The target is a DUF1801 domain-containing protein from a Flavobacteriales bacterium, and the chain shown may be only one domain of it. What does a small two-helix protein of 74 residues need in order to hold on to it? We begin with the two sequences.

Target sequence: MVINNKSSVNRISKKIAFEFVLEALISLDPIVKPMFGCHAIYVEEKIIFMLRNRESEPYDNGVWLATSPQYHTSLERELPSMRSIKLFGGGKTKWQNIPMEADDFEESVFKACEMVLNRDI

Starting binder sequence: MTEEQKEMIRRLLKYYVDYLVEDPDPNMTLAEKHAEMRAFSREILKELGYSEEEIDEMMEVLDRLMDEAEAALQ

This is the structural model for those sequences.
């Protein structure tokens, strides 16, 4: 039986943060791509989420939503913990974060997944 | 470049430096990491409403700073 660990050159791939998102979206056949130690989620070749859980800038850890401007008002109402990305200087982009530190993180992420399934995002 | 543009470059550079220090994707080459950061940065700048000419100018500066950061961390 082999017990030896591999050298640092053959490091183990990082686990996907917030993996339950993939199960929630499974009916849409999402594609996952690594991106800067995060994972980008695509549906029908359109990026919809970024899953971020890094040691640096933990304020920006969470599930980033690729929002459409027409849905911003409803998203703010349905996802009260959603906030701008500090990395972008608080500038308005389509990217909005459901922060990992939010008390309602998992509930909010499931709500965002439901909105994707209903095409409301 | 405006002060707003310079500040955005600093934020993108900090994001890249933090990524290199954490090294969460050790199997990627430095050239691959640089290319991904360039593509990511261009997309963010486009979303923020910069013109292609502005993005090209900003990316020229960011590329240089990223090269310097790579050398300093090696």

Where is the site? On the target, strand residues P34, M35 and W95 sit among loops that carry most of the surface. F36, L87 and F88 offer greasy, partly aromatic ground. G89, G90 and G91 expose backbone. Around them lies charge: R54, K92 and K94 are positive, E55 and E57 negative. The binder meets this with helix 1, a loop after it, and helix 2.

Everything here, structures and outcomes alike, is computed rather than measured: these are predictions of binding, taken from a model's own judgement of the interface. Each variant is compared with the reference, the best design so far.

## Variant 1

Up, down, or flat: how does Y15->W / K33->L / F40->M / E47->K affect predicted binding? Down. The reference stays as it is.

What was there to disturb? In binder helix 1, Y15 lies against target F36 and L87. In helix 2, F40 rests on F36 and F88, K33 only grazes F36, and E47 touches T93 and pairs its charge with K94. The variant's pose is too uncertain to say where the new side chains go. One plausible contributor is E47->K, which brings a positive charge towards the positive K94, but the edits came together and none can be blamed alone.

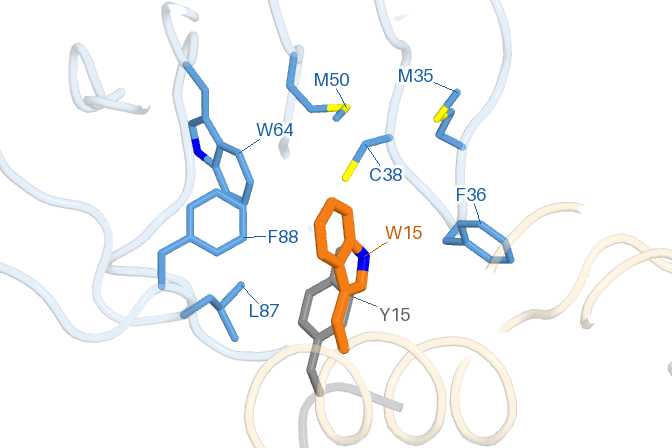
Close-up of Y15->W, with the old side chain gray, the new one orange, and target residues including F36, L87 and F88 blue. Throughout, dashed lines are the polar contacts of just the one model drawn; a bond that most other predictions lack is treated as absent in the text.

## Variant 2

What is the verdict on R11->E / K14->G / D25->Q / E47->D? Detrimental, the model predicts, and the reference is kept.

What changes at the surface? Binder R11 bonds to the backbone of target K86 and rests on G89; E11 bonds to the backbone of G89 instead. Binder K14 loses its salt bridge with target E57, since glycine has no side chain to offer. In the loop, D25 gives up its bond to the backbone of G37, and Q25 lies against P34. D47 still touches T93 and bonds to the backbone of K94, but the salt bridge there is gone. The lost charge pairing at position 14 may well contribute; the set doesn't isolate it.

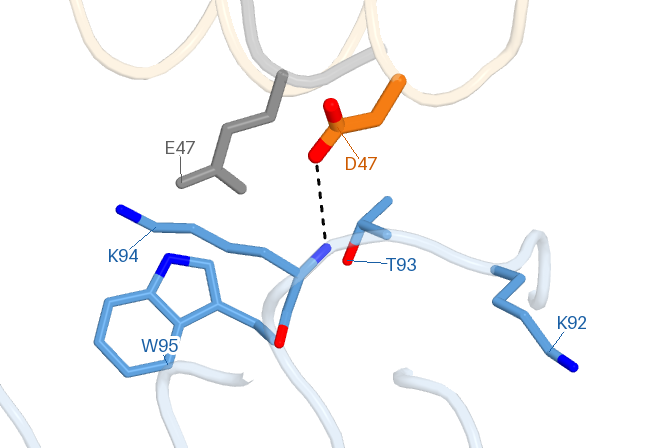
Close-up of E47->D, with target residues K92, T93, K94 and W95.

## Variant 3

Evaluate D18->E / E36->Q: better binder, worse binder, or equivalent? Equivalent, as far as the model can tell. The reference does not change.

D18, in binder helix 1, sits against target S56 and near E57, another acid. E18 merely grazes R54 and S56. In helix 2, E36 lies on F36, and Q36 keeps that contact while adding M35 and a bond to the backbone of P34. Elsewhere, binder E47 loses its salt bridge with K94. Perhaps the gains and losses roughly cancel, but the contacts can't prove it.

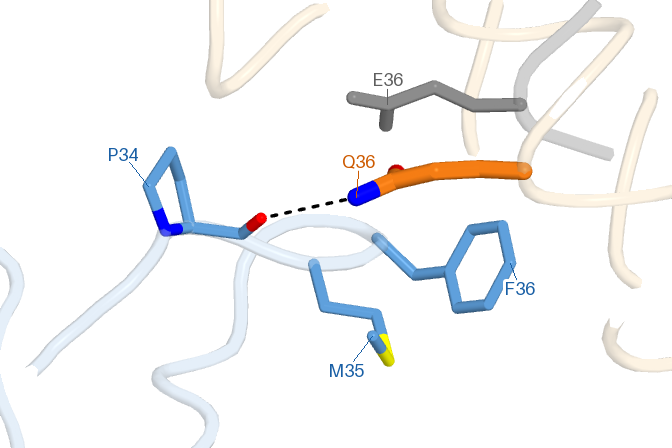
Close-up of E36->Q, with target residues P34, M35 and F36.

## Variant 4

What is the binding consequence of R11->Y / D25->E / E36->I / E47->A? Reduced binding, by prediction, so the reference stands.

Here the whole binder shifts on the target. Y11 lies on F88 and G89, where R11 had reached the backbone of K86. E25 turns from the backbone of G37 to a salt bridge with target K15. I36 keeps F36 and adds M35. A47 rests on W95, and with no charge it cannot pair with K94 as E47 did, a loss that may matter. Binder K14 also loses its salt bridge with E57. With so much moving at once, tyrosine at position 11 gets no verdict of its own.

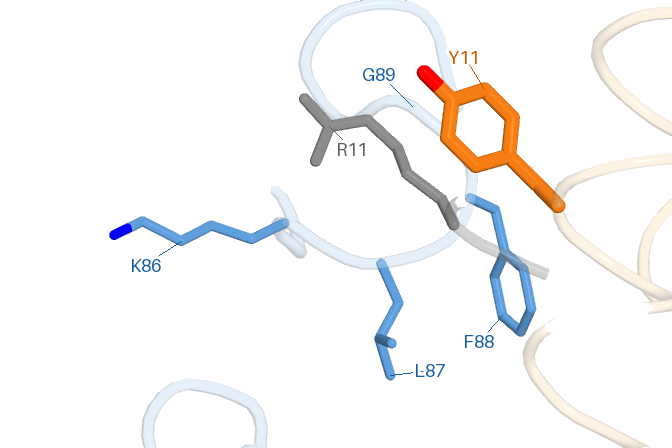
Close-up of R11->Y, with target residues K86, L87, F88 and G89.

## Variant 5

Up, down, or flat for D18->W / Y19->L / E22->N / D23->Q? Down, and by a large margin in the model's view. The reference is unchanged.

These edits run along the end of helix 1 and into the loop. In the reference, D18 touches target S56, and Y19 lies on F36 and R54. E22 pairs with R54 and bonds to S56 and to the backbone of E55 and S56, though it also sits near the like-charged E55. D23 has no lasting contact. No reliable placement emerges for the replacements. The bulk of tryptophan where a small aspartate sat could be part of the trouble, but that is only an inference.

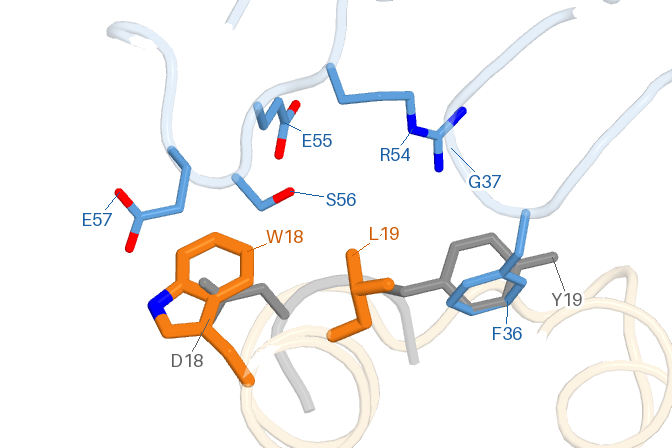
Close-up of D18->W and Y19->L, with target residues F36, G37, R54, E55, S56 and E57.

## Variant 6

What is the verdict on P24->L / D25->N / E36->D / L48->W? Detrimental, according to the prediction; the reference carries on.

In the binder's loop, P24 rests on target G37 and D25 bonds to that residue's backbone. In helix 2, E36 lies on F36, and L48 lies on G91 and T93. The new contacts can't be read, because the model does not settle on a pose. Might tryptophan be too large for the place leucine occupied at position 48? It is possible, but three other edits share the result.

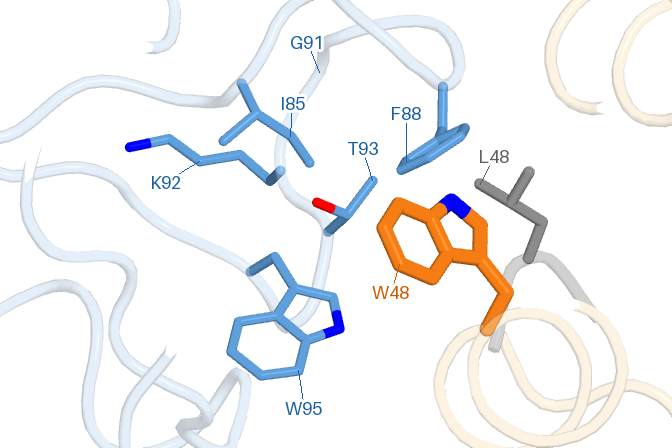
Close-up of L48->W, with target residues I85, F88, G91, K92, T93 and W95.

## Variant 7

Evaluate M8->F / Y19->V: better, worse, or equivalent? Equivalent, on the model's reckoning, and the reference is retained.

Both M8 and F8, near the start of binder helix 1, rest on target F88. That is reasonable, since both side chains are hydrophobic. Y19 gives up F36 and R54, and V19 lies on G37 instead. Around them the contacts reshuffle: binder R11 loses K86 and G89, and D25 loses its bond at G37, while Y15 and E36 each gain a bond to the backbone of F36.

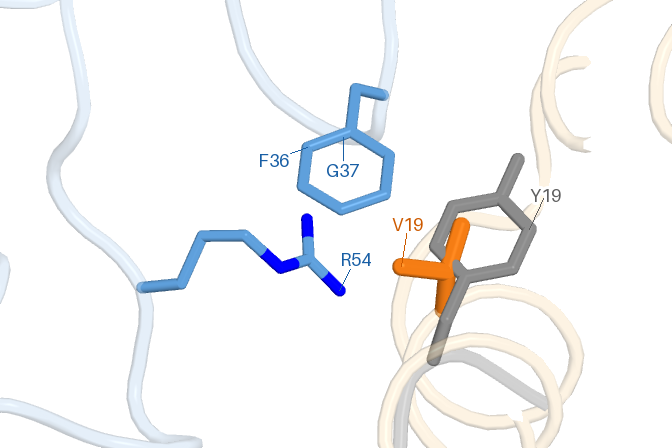
Close-up of Y19->V, with target residues F36, G37 and R54.

## Variant 8

What does Y19->L / E36->Y / M37->V / E47->V do to binding? It is greatly reduced, the model predicts. The reference holds.

Y19, E36 and M37 all lie against target F36, Y19 also touching R54, so these edits change much of what surrounds that ring. E47 works further along helix 2, at T93 and K94. The variant's own contacts are not dependable enough to describe. Valine carries no charge, so the lost pairing with K94 may contribute, alongside whatever happens around F36.

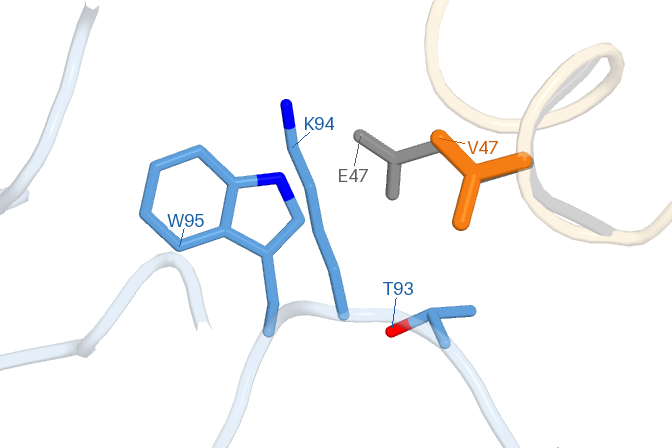
Close-up of E47->V, the variant laid onto the earlier design's pose, with target residues T93, K94 and W95.

## Variant 9

Up, down, or flat: where does Y19->I / E36->F / F40->I / I44->W take predicted binding? Down, steeply. The reference remains.

In the reference, Y19 and E36 meet target F36, F40 touches both F36 and F88, and I44 rests on F88. The model offers no trustworthy arrangement for the new residues. Notice that E36->F adds an aromatic ring while F40->I removes one. The lost ring at position 40, which faced two target phenylalanines, is a likely contributor, though not an isolated one.

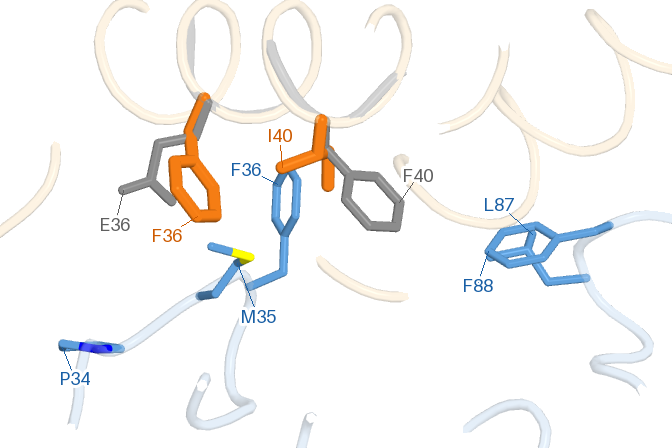
Close-up of E36->F and F40->I, the variant laid onto the earlier design's pose, with target residues P34, M35, F36, L87 and F88.

## Variant 10

What is the verdict on P24->S / F40->N? Detrimental, by prediction, so nothing is carried forward.

Only two positions change. P24 lies on target G37 from the loop; F40 sits on F36 and F88 from helix 2. Where S24 and N40 end up remains unclear. Asparagine is polar and has no ring, which probably suits this greasy patch poorly. Still, the serine came with it, so the fault can't be assigned outright.

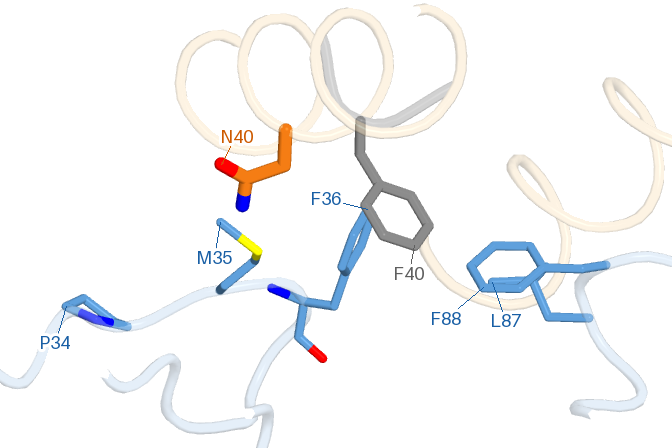
Close-up of F40->N, with target residues P34, M35, F36, L87 and F88.

## Variant 11

Evaluate P24->V / E36->K: better binder, worse binder, or equivalent? A worse binder, the model expects. The reference stays put.

V24 only skims target K14, G37 and R54, where P24 had rested on G37. K36 still lies on F36, just as E36 did. Away from the edits, binder E47 loses its salt bridge with K94. Does that settle the matter? Not really: the same salt bridge vanished in variant 3 without a predicted penalty, so the contacts only partly explain this result.

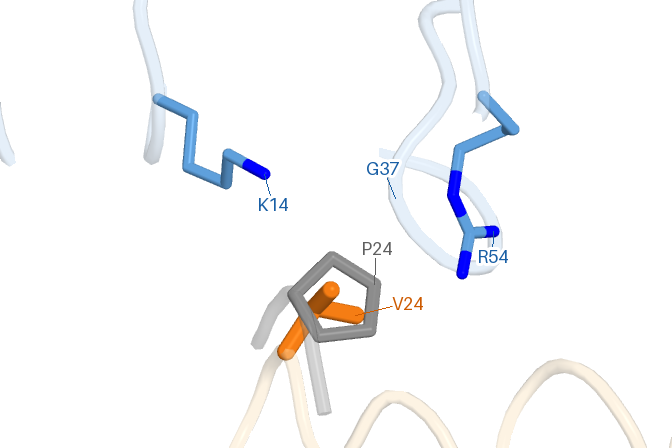
Close-up of P24->V, with target residues K14, G37 and R54.

## Variant 12

How does binding respond to P24->A / D25->W / F40->L / L48->M? The model predicts reduced binding and the reference is kept.

The loop loses P24, which touches target G37, and D25, which bonds to G37's backbone. Helix 2 exchanges F40, set against F36 and F88, and L48, set against G91 and T93. The new contacts can't be trusted. At position 25, a small acid that bonds to backbone gives way to a bulky, mostly nonpolar ring, and that may hurt; the other edits may too.

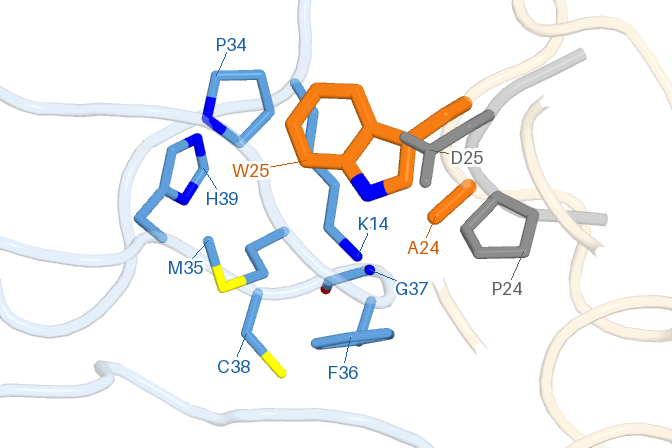
Close-up of P24->A and D25->W, with target residues K14, P34, M35, F36, G37, C38 and H39.

## Variant 13

Up, down, or flat for E22->V / Y50->F? Up, in the model's prediction. This variant becomes the new reference.

Is that what the contacts suggest? E22 had a salt bridge with target R54 and bonds around E55 and S56; V22 just brushes R54. Position 50 has no steady target contact before or after. Binder D18 gains a bond from its own backbone to R54, and Y19 adds G37, but P24, D25 and E47 all lose contacts. Valine does remove an acid from beside E55, yet the contacts as a whole don't explain the gain, and the two edits are not separated.

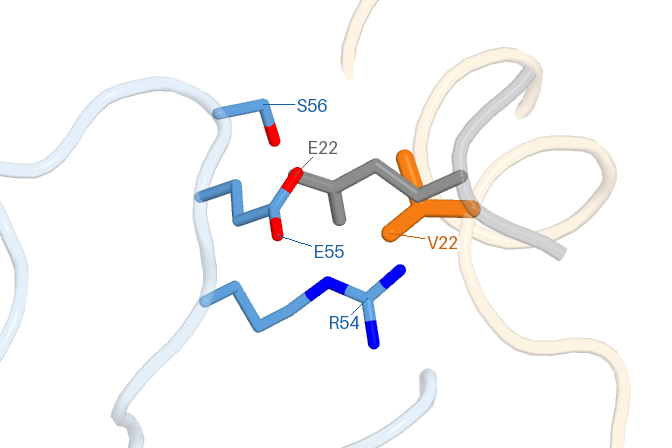
Close-up of E22->V, with target residues R54, E55 and S56.

## Variant 14

What is the verdict on R11->Y / V22->E / M28->K / L48->K? Beneficial, and by a large predicted margin. All four edits enter the new reference, where Y50->F remains.

Y11 lies on target F88 and G89, replacing R11's contacts with K86, L87 and G89. E22 returns, restoring the salt bridge with R54 while sitting near E55 again. In the loop, M28 had no steady contact, and K28 bonds to the backbone of P34. In helix 2, L48 leaves G91 and T93; K48 rests on F88 and bonds to the backbone of F88 and G90. The polar lysines, able to bond where methionine and leucine side chains could not, may help, but the credit belongs to the set.

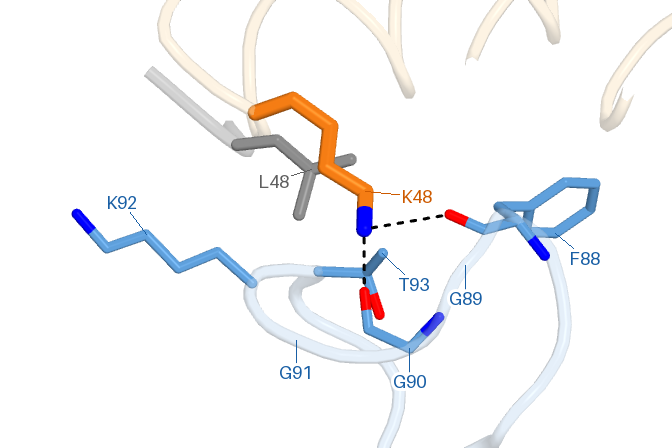
Close-up of L48->K, with target residues F88, G89, G90, G91, K92 and T93.

## Variant 15

Evaluate Y15->F / D18->N / D25->E / E36->Q: better, worse, or equivalent? Far worse, the model predicts. The reference is untouched.

Would you have guessed it from the contacts? F15 still lies on target F36, L87 and F88. N18 keeps S56, and Q36 keeps F36. E25 even reaches more of the target than D25, touching P34 through G37 and bonding to the backbone of M35, F36 and G37. On the other side, binder L12 leaves F88 and E22 no longer touches E55. These changes don't explain so large a predicted drop. More contact is not always better binding.

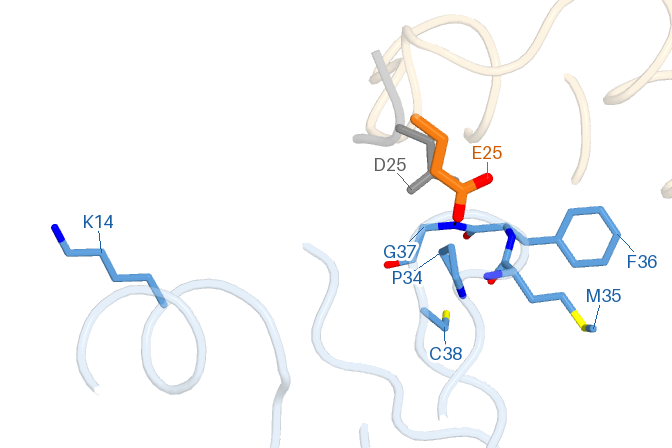
Close-up of D25->E, with target residues K14, P34, M35, F36, G37 and C38.

## Variant 16

What follows for binding from Y11->L / E22->S? Reduced binding, by the model's estimate, and the reference keeps its place.

L11 still rests on target F88 but loses G89. S22 keeps a hydrogen bond to R54 in place of the salt bridge, and no longer touches E55. Binder D18 also lets go of S56, while K28 gains contact with P34. Leucine lacks tyrosine's aromatic ring, so a poorer match to F88 is a reasonable inference, though the serine edit shares the outcome.

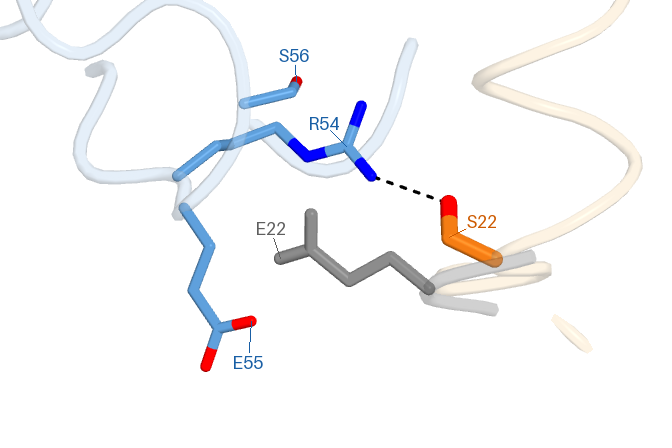
Close-up of E22->S, with target residues R54, E55 and S56.

## The design that stands

The best design overall is variant 14, predicted to bind far better than the start. It differs from the start by R11->Y, M28->K, L48->K and Y50->F.

Final binder sequence: MTEEQKEMIRYLLKYYVDYLVEDPDPNKTLAEKHAEMRAFSREILKEKGFSEEEIDEMMEVLDRLMDEAEAALQ

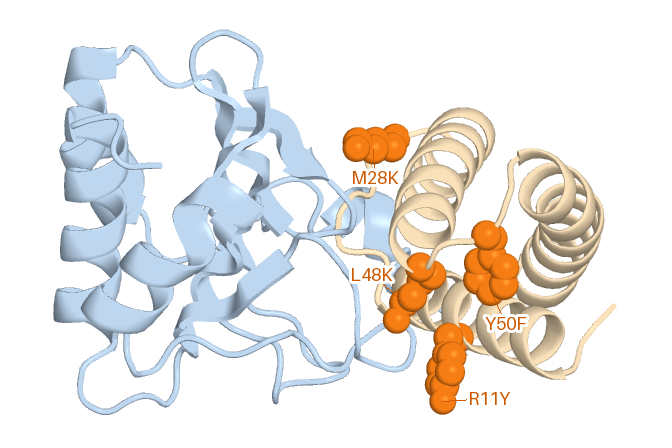
The whole final complex, target pale blue and binder pale orange, with the side chains that differ from the start shown as orange spheres.

## What this target wants

So what do the predictions favor? First, a greasy, aromatic core against target F36, L87 and F88. Binder Y15 and F40 anchor it: every replacement tried at either was in a variant that fell, so keep those rings. M8 and I44 support it, and phenylalanine at position 8 appears tolerable. Y19 is less clear, since valine passed without loss while leucine and isoleucine sat in variants that dropped sharply.

Second, side chains that suit the charged and polar rim. Keep K14 for target E57 and E47 near K94; lysine, aspartate, alanine and valine at position 47 all came in losing sets. In the loop, keep P24 and D25 by G37, as no substitute at either appeared in a gain. K28 and K48 reach exposed backbone, and Y11 covers F88 and G89, but their support comes from one combined variant, and Y11 also appeared in an earlier set that lost.

Where should you stay cautious? At position 22, glutamate belongs to the best design, yet valine joined an earlier gain, so its salt bridge with R54 is not a proven necessity. At position 36, glutamine was neutral once and part of a steep fall later; glutamate is the safer choice. Avoid tryptophan at positions 15, 18, 25, 44 and 48, and avoid trading away the core's rings. And don't judge a variant by how much it touches: the predictions reward the whole arrangement, and only an experiment can say whether it binds.